Side-chain swaps in a minibinder for a PIN domain-containing protein

The starting design is an 87-residue helical minibinder that rests its first two helices against a PIN domain-containing protein from Pseudomonadota.

Target: MSMSVLLECEWVLRACYALQSCDIEASFREFLRLENISAADNALAQRVLDAYASGLDFADALHAAQCPVGERFVTFDKRLVRGASKAGLRGVTLLKA

Starting design: NPTIKDVILKLLKLASKKPASKERIEAMVRIILLFYEAFDDIELFKEIAKEILKIYEENPKFSEEDVEVLKKKLEEAIEELERERNQ

This is the structural model for those sequences.
């Protein structure tokens, strides 16, 4: 299962159906337990869901979780930088124009 | 032991508790297609579509028009997927 599918699914469920993020998170964790995916893909998905559970929107959680330890992810999005810091994810840095 | 189908249906049943709208009917079809893309399983798609349509048919909050629109869109999606698989 690709993260892009989960990203669009979360958006539709939240934006169109107004489902609570906790219900969406719980369902996605159930998918991961049942789906036979690589250990690396599962680890990424768990980091995304942990960040999502801490309060980041799903797109922000995905971008922040994709930044490996010791690398930097640079963005123009101030909200993403603040959210990643709040969630304890490091390496997400604001690009100054 | 919940199956992938059971987990998907549990989530879609939560969504179906919301009031109907044209946008939400289209969103339901889109979500089922996203799960098809994720699992590449047309029989899973058909089973989910059948169960969701049954929920719409049995719930009086959904009009006959809403149910017919959902049914047509799901049937069209199935026909499209079957054509693509046979090419």
């Amino acid at each position: 299962m690709s993260m892009s599918v989960l990203l669009e699914c979360e958006w539709v469920l939240r934006a169109c159906y107004a489902l609570q993020s906790c219900d969406i998170e719980a369902s996605f964790r159930e998918f991961l337990r049942l789906e036979n995916i690589s250990a690396a893909d599962n680890a990424l998905a768990q980091r995304v869901l942990d960040a999502y559970a801490s309060g980041l929107d799903f797109a922000d959680a995905l971008h922040a979780a994709q930044c490996p330890v010791g690398e930097r992810f640079v963005t123009f999005d101030k909200r993403l930088v603040r959210g990643a810091s709040k969630a304890g994810l490091r390496g997400v840095t604001l690009l100054k124009a | 032991n919940p199956t992938i189908k059971d987990v998907i249906l549990k989530l879609l049943k939560l969504a179906s508790k919301k009031p109907a709208s044209k946008e939400r009917i289209e969103a339901m079809v889109r979500i089922i297609l996203l799960f098809y893309e994720a699992f590449d399983d047309i029989e899973l798609f058909k089973e989910i579509a059948k169960e969701i349509l049954k929920i719409y048919e049995e719930n009086p909050k959904f009009s006959e028009e809403d149910v017919e629109v959902l049914k047509k869109k799901l049937e069209e999606a199935i026909e499209e997927l079957e054509r693509e698989r046979n090419q």

Binder helix 1 lies along target Ser27, Glu30, Phe31 and Leu34. Helix 2 covers target Cys9, Val12, Leu13, Cys16 and Tyr17, and reaches Met1 and Glu35. Binder Lys10 and Arg30 form salt bridges with target Glu30 and Glu8, respectively.

All structures and outcomes here are computational predictions, untested by experiment. Each round makes its swaps in the binder, starting from the best design so far, and is ranked against that design.

Round 1. What does Met28Tyr/Ala38Ile do in helix 2? Result: The variant ranks far lower and is dropped. Met28 made a backbone hydrogen bond to target Tyr17, and Ala38 touched target Met1. Either larger side chain might crowd the interface, but with no reliable placement for the variant, the cause stays open.

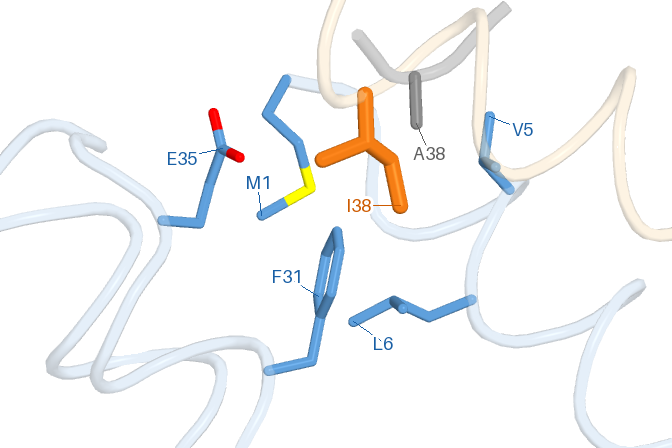
Ala38Ile near target Met1, Val5 and Phe31, with the old side chain gray, the new one orange and target residues blue. These views use one predicted model apiece and draw its polar contacts as dashes; the discussion ignores those that don't recur across predictions.

Round 2. How does Ala27Met/Phe39Tyr, also in helix 2, fare? Result: It ranks higher and becomes the best design so far. Ala27 touched target Cys16 and Tyr17, whereas the longer, flexible Met27 lies against Val12 and Cys16. Tyr39 keeps the ring's contacts with target Met1 and Glu35 and adds a hydrogen bond to Glu35. Either the nonpolar reach or the new hydroxyl could explain the gain.

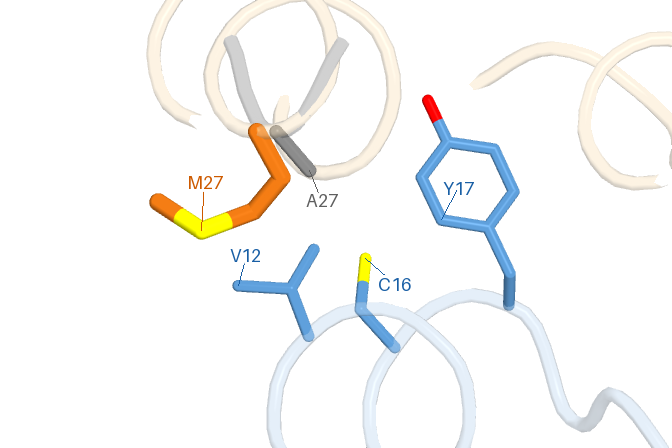
Ala27Met beside target Val12, Cys16 and Tyr17.

Round 3. What follows from Val7Ser/Lys18Glu, in helix 1 and the next loop? Result: The pair is predicted to be harmless but is not kept. Ser7 loses valine's contact with target Leu34, stays against Glu30 and Phe31, and hydrogen-bonds to Glu30. Glu18 touches target Tyr17 as lysine did, suggesting that this contact needs no positive charge.

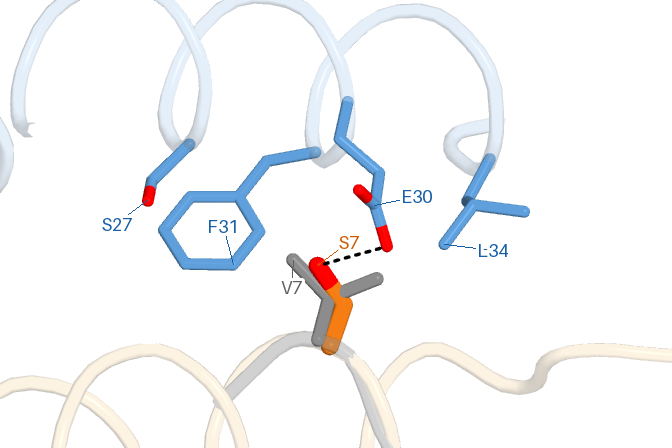
Val7Ser with target Ser27, Glu30, Phe31 and Leu34.

Round 4. Where does Val7Lys/Met28Ile rank? Result: Lower, so it is set aside. Lys7 retains valine's contacts and adds a salt bridge to target Glu30, but branched Ile28 only grazes target Tyr17, where methionine rested. Binder Leu11 also loses target Ser27. The new charge pairing may not repay the lost packing.

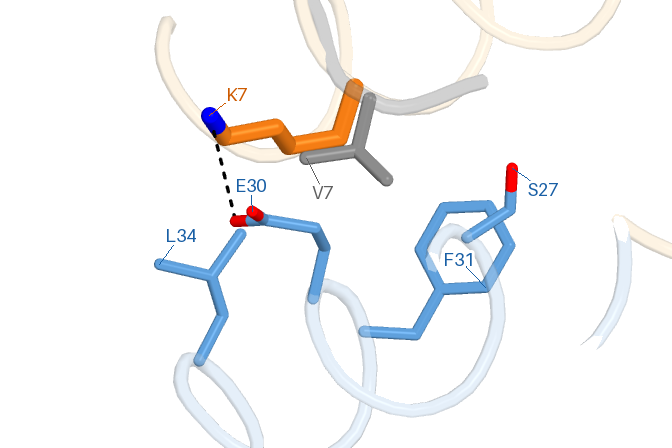
Val7Lys among target Ser27, Glu30, Phe31 and Leu34.

Round 5. What happens with Ile4Val/Ile31Tyr, one swap in each contact helix? Result: The prediction is strongly harmful, and neither is kept. Ile4 touched target Leu34, while Ile31 sat against target Cys9 and Leu13. The variant finds no dependable binding position. A bulky ring with a hydroxyl may fit that nonpolar patch poorly, though shortening residue 4 could also matter.

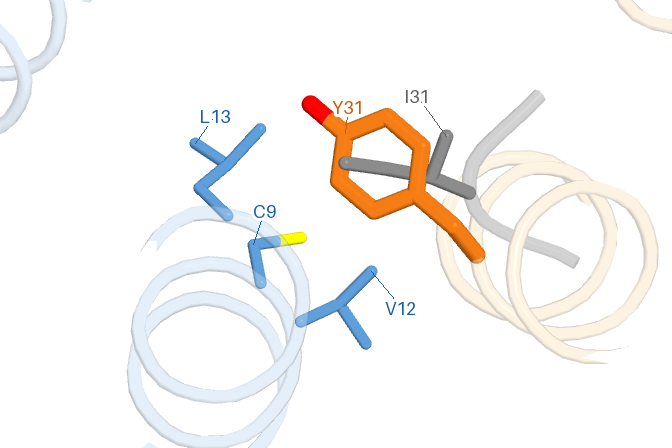
Ile31Tyr near target Cys9, Val12 and Leu13.

Round 6. How about Val7Ala/Ile31Leu? Result: This pair ranks higher, and both swaps join the best design so far. Leu31 keeps target Cys9 and Leu13 and also reaches Val12 and Tyr17, perhaps because it branches farther from the backbone. Ala7 gives up target Leu34 but keeps Glu30 and Phe31. Binder Ile4 now meets target Phe31, and Met28 regains a backbone hydrogen bond to target Tyr17 lost in round 2. The seating looks closer, though neither swap can claim sole credit.

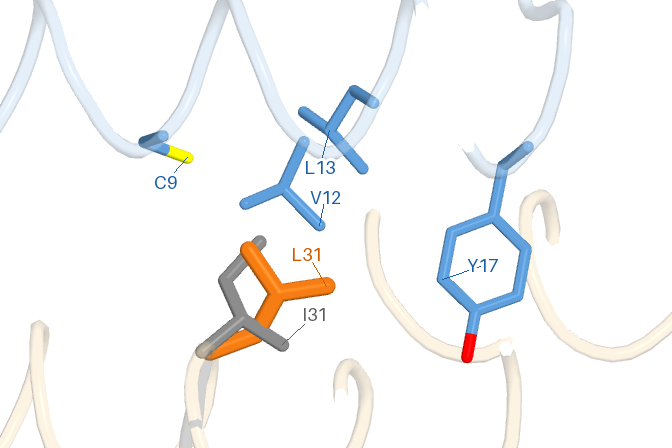
Ile31Leu with target Cys9, Val12, Leu13 and Tyr17.

Round 7. What is the effect of Met27Gly/Phe35Tyr in helix 2? Result: The design ranks lower and is discarded. Without a side chain, Gly27 loses target Cys16 and scarcely meets Val12. Tyr35 keeps target Met1 and Phe31 but loses Cys9, and its hydroxyl may be unwelcome among these nonpolar neighbors.

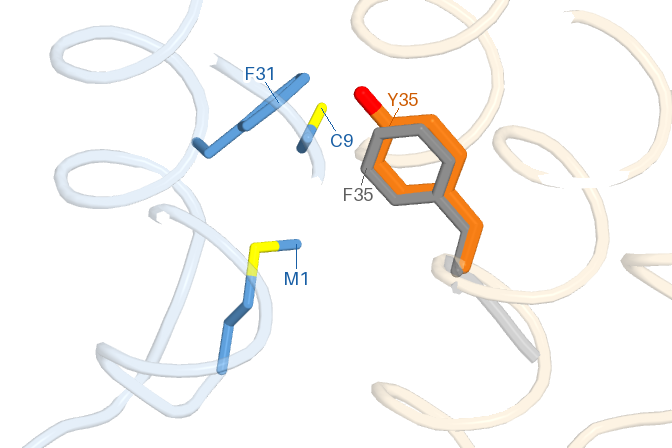
Phe35Tyr beside target Met1, Cys9 and Phe31.

Round 8. How does Pro2Met/Arg30Lys compare? Result: The ranking is about the same, and nothing is carried forward. Near the binder's N-terminus, Pro2 only brushed target Leu34, while Met2 rests on Glu30. In helix 2, Lys30 trades arginine's salt bridge with target Glu8 for contact with Val12, so that bridge appears dispensable here.

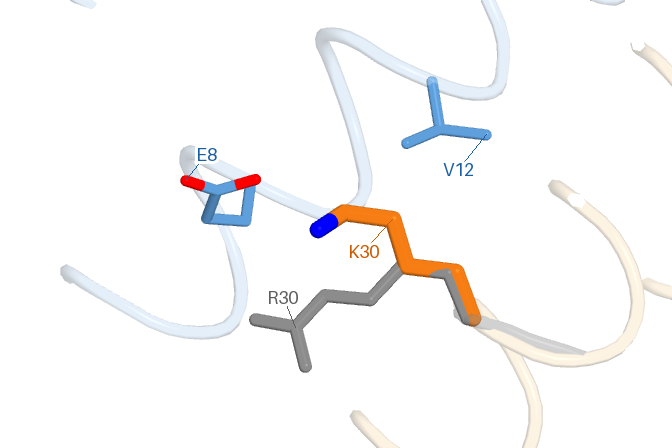
Arg30Lys near target Glu8 and Val12.

Round 9. What does Leu11Asp/Leu34Val do across the two helices? Result: It ranks far lower and is rejected. Leu11 lay against target Leu13, Ser27 and Phe31, and binder Leu34 against target Glu8 and Cys9. No trustworthy complex emerges. Burying aspartate's charge is probably costly, and valine is shorter and less suited to a helix than leucine, so both may contribute.

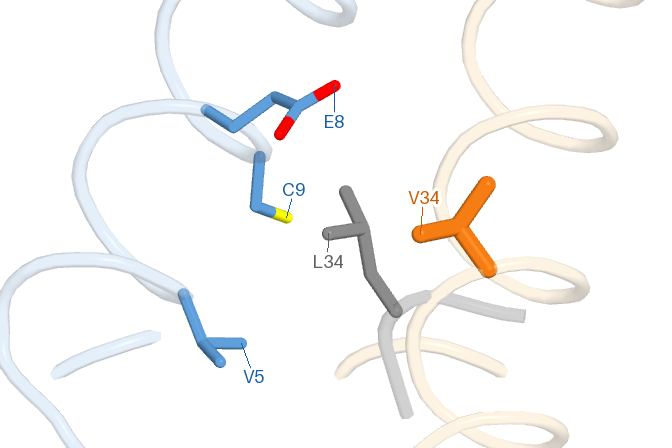
Leu34Val near target Val5, Glu8 and Cys9, with the variant laid onto the earlier design's pose.

Round 10. And Glu80Lys/Arg83Lys, in helix 4? Result: The ranking holds roughly level, so the best design so far stands. Neither position touches the target consistently before or after, which probably explains why even a charge reversal matters little.

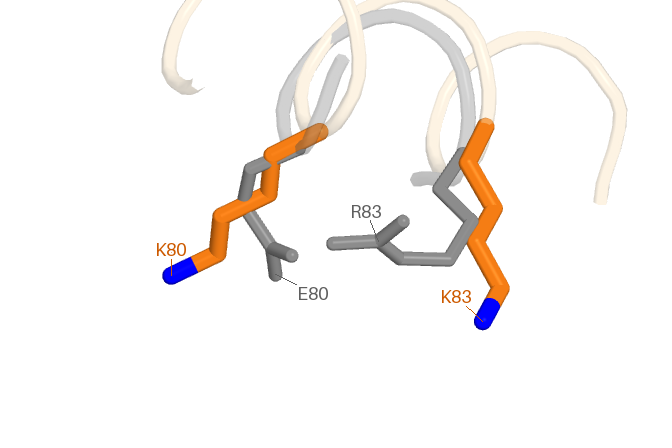
Glu80Lys and Arg83Lys, with no target residue close enough to draw.

Round 11. What comes of Arg30Lys/Glu43Gln? Result: These swaps are predicted to be harmless but are not adopted. This time Lys30 preserves the salt bridge to target Glu8 while also touching Val12. Residue 43, in helix 3, has no lasting target contact in either form.

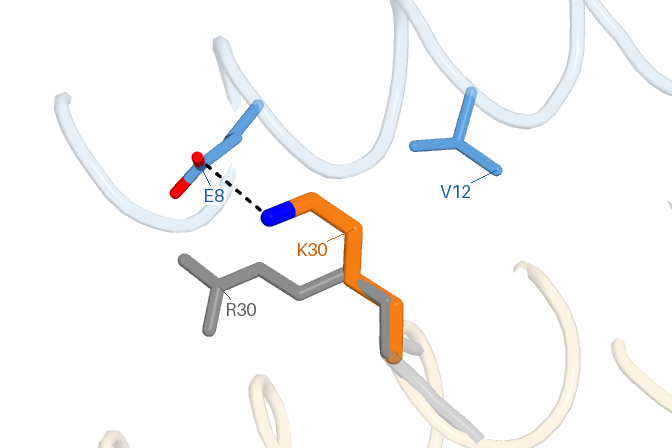
Arg30Lys alongside target Glu8 and Val12.

Round 12. How does Arg24Phe/Arg30Lys do in helix 2? Result: It is predicted to be harmful and is dropped. Phe24 keeps the packing on target Cys16 and Tyr17 and the backbone hydrogen bond to Tyr17, but cannot replace arginine's hydrogen bond to the Cys16 backbone. Binder Glu23 also loses target Cys16. Lys30 still pairs with target Glu8 and was tolerated earlier, making Arg24Phe the likelier cause.

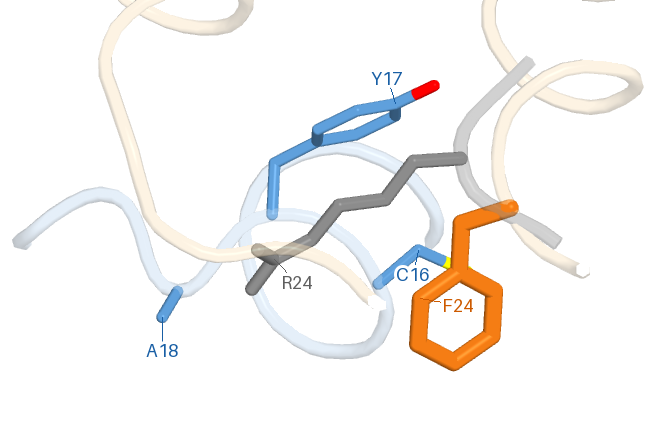
Arg24Phe beside target Cys16, Tyr17 and Ala18.

Round 13. What about Ala7Asn/Ile8His in helix 1? Result: The variant ranks lower and goes no further. Asn7 adds a hydrogen bond to the target Glu30 backbone and touches target Leu34, while His8 replaces isoleucine against Phe31. However, binder Ile4 loses target Phe31 and binder Phe35 loses target Met1. The more polar pair may disturb the surrounding nonpolar fit.

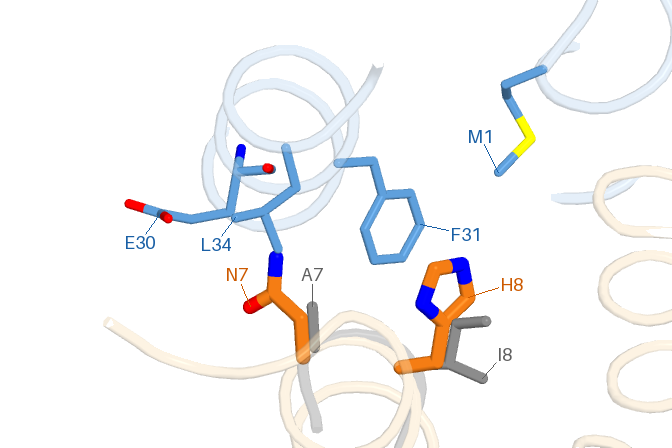
Ala7Asn and Ile8His with target Met1, Glu30, Phe31 and Leu34.

Round 14. Where does Leu14Met/Met27Gly land? Result: It ranks about level and is not kept. In helix 1, Met14 touches target Leu19 and Asp23 as leucine did. Gly27 again sheds methionine's packing on target Val12 and Cys16. Unless Met14 compensates, this loss is tolerable, pointing to Phe35Tyr as the likelier problem in round 7.

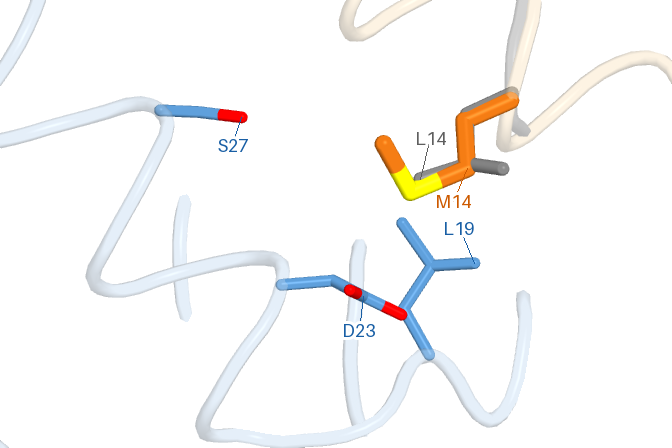
Leu14Met near target Leu19, Asp23 and Ser27.

Round 15. What does Arg30Lys/Ile42Leu bring? Result: There is little change in rank, and the best design so far stays. Lys30 touches target Val12 without the Glu8 salt bridge, and residue 42 in helix 3 makes no consistent target contact. Lysine at 30 thus seems acceptable with or without the bridge.

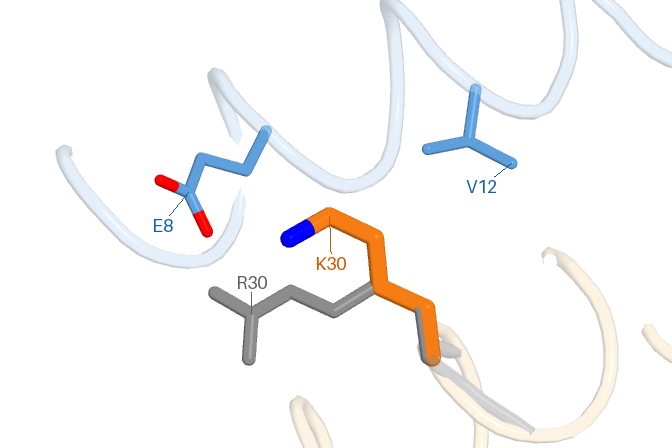
Arg30Lys next to target Glu8 and Val12.

Round 16. How does Leu14Arg/Lys18Tyr perform? Result: The pair is predicted to be harmful and is set aside. Arg14 keeps leucine's contacts with target Leu19 and Asp23 and forms a salt bridge with Asp23. In the loop, Tyr18 keeps target Tyr17 and adds Leu19. These gains leave the decline unexplained.

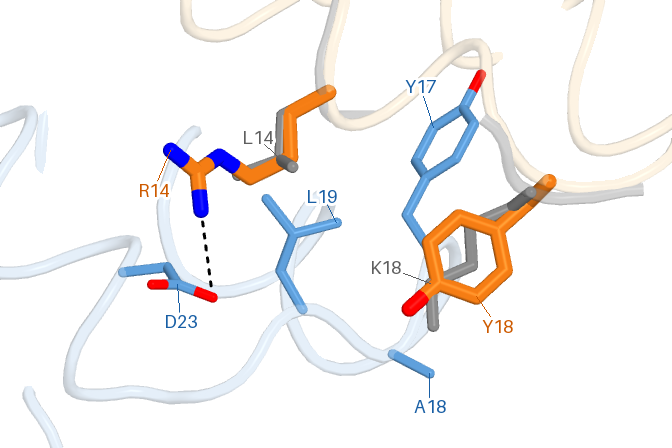
Lys18Tyr and Leu14Arg with target Tyr17, Ala18, Leu19 and Asp23.

Round 17. What happens with Ala7Leu/Lys18Ile? Result: The design ranks lower, and neither swap is retained. Leu7 adds target Leu34 to alanine's contacts, and Ile18 still touches target Tyr17. Binder Ile4 and Leu11 both lose target Phe31, suggesting that extra bulk at 7 displaces its neighbors, though Ile18 may share the blame.

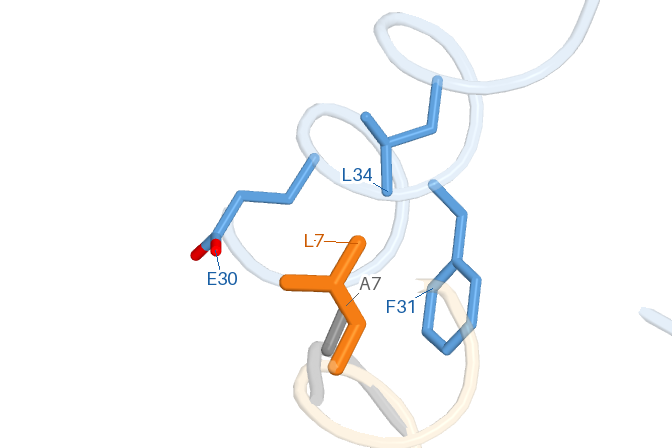
Ala7Leu beside target Glu30, Phe31 and Leu34.

Round 18. What is the outcome of Ile4Ser/Leu34Ile? Result: It ranks lower and is discarded. Ser4 exchanges isoleucine's packing on target Phe31 for a hydrogen bond to Glu35. Binder Ile34 keeps target Glu8 but shifts from Cys9 to Val5. Binder Ile8 also loses target Phe31, so thinner cover over that ring is a plausible cause.

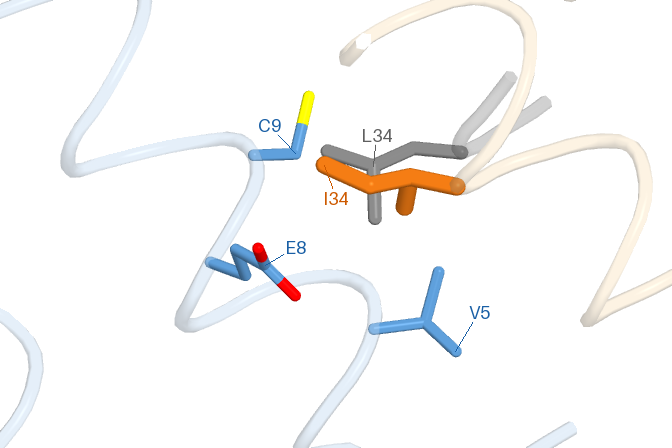
Leu34Ile near target Val5, Glu8 and Cys9.

The best design overall comes from round 6 and carries Val7Ala/Ala27Met/Ile31Leu/Phe39Tyr. It ranks higher than the start, and its interface is predicted with confidence.

Final design: NPTIKDAILKLLKLASKKPASKERIEMMVRLILLFYEAYDDIELFKEIAKEILKIYEENPKFSEEDVEVLKKKLEEAIEELERERNQ

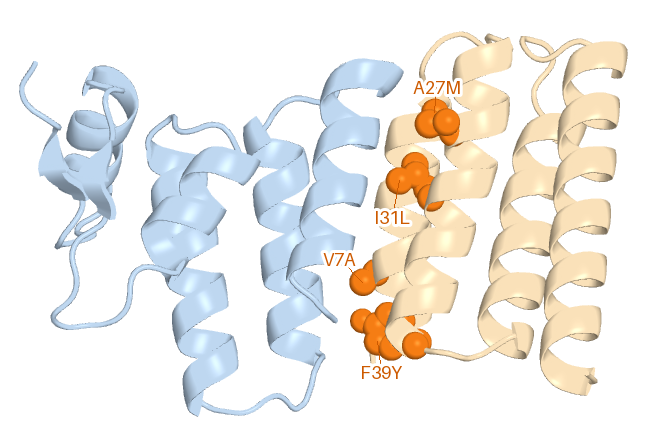
The whole final complex, with the target pale blue, the binder pale orange and side chains that differ from the start as orange spheres.

For this target, the predictions favor a nonpolar center, though paired swaps leave individual contributions uncertain. Binder Ile4, Ile8, Leu11 and Phe35 surround target Phe31, and binder Leu31 and Leu34 cover target Cys9. Position 7 does best small, as alanine, with serine also tolerated.

Around that center, the predictions favor binder Arg24 bonding to the target Cys16 backbone, Met28 against target Tyr17, and Tyr39 bonding to target Glu35. Position 30 accepts arginine or lysine, 14 accepts leucine or methionine, and 18 accepts lysine or glutamate. Met27 adds packing but appears dispensable.

They disfavor designs with charge at binder position 11, tyrosine at 31 or 35, larger residues at 7 or 38, or replacements for Ile4, Met28 or Leu34. Above all, avoid trading nonpolar packing for an extra salt bridge or hydrogen bond, since such additions often accompany a lower predicted rank.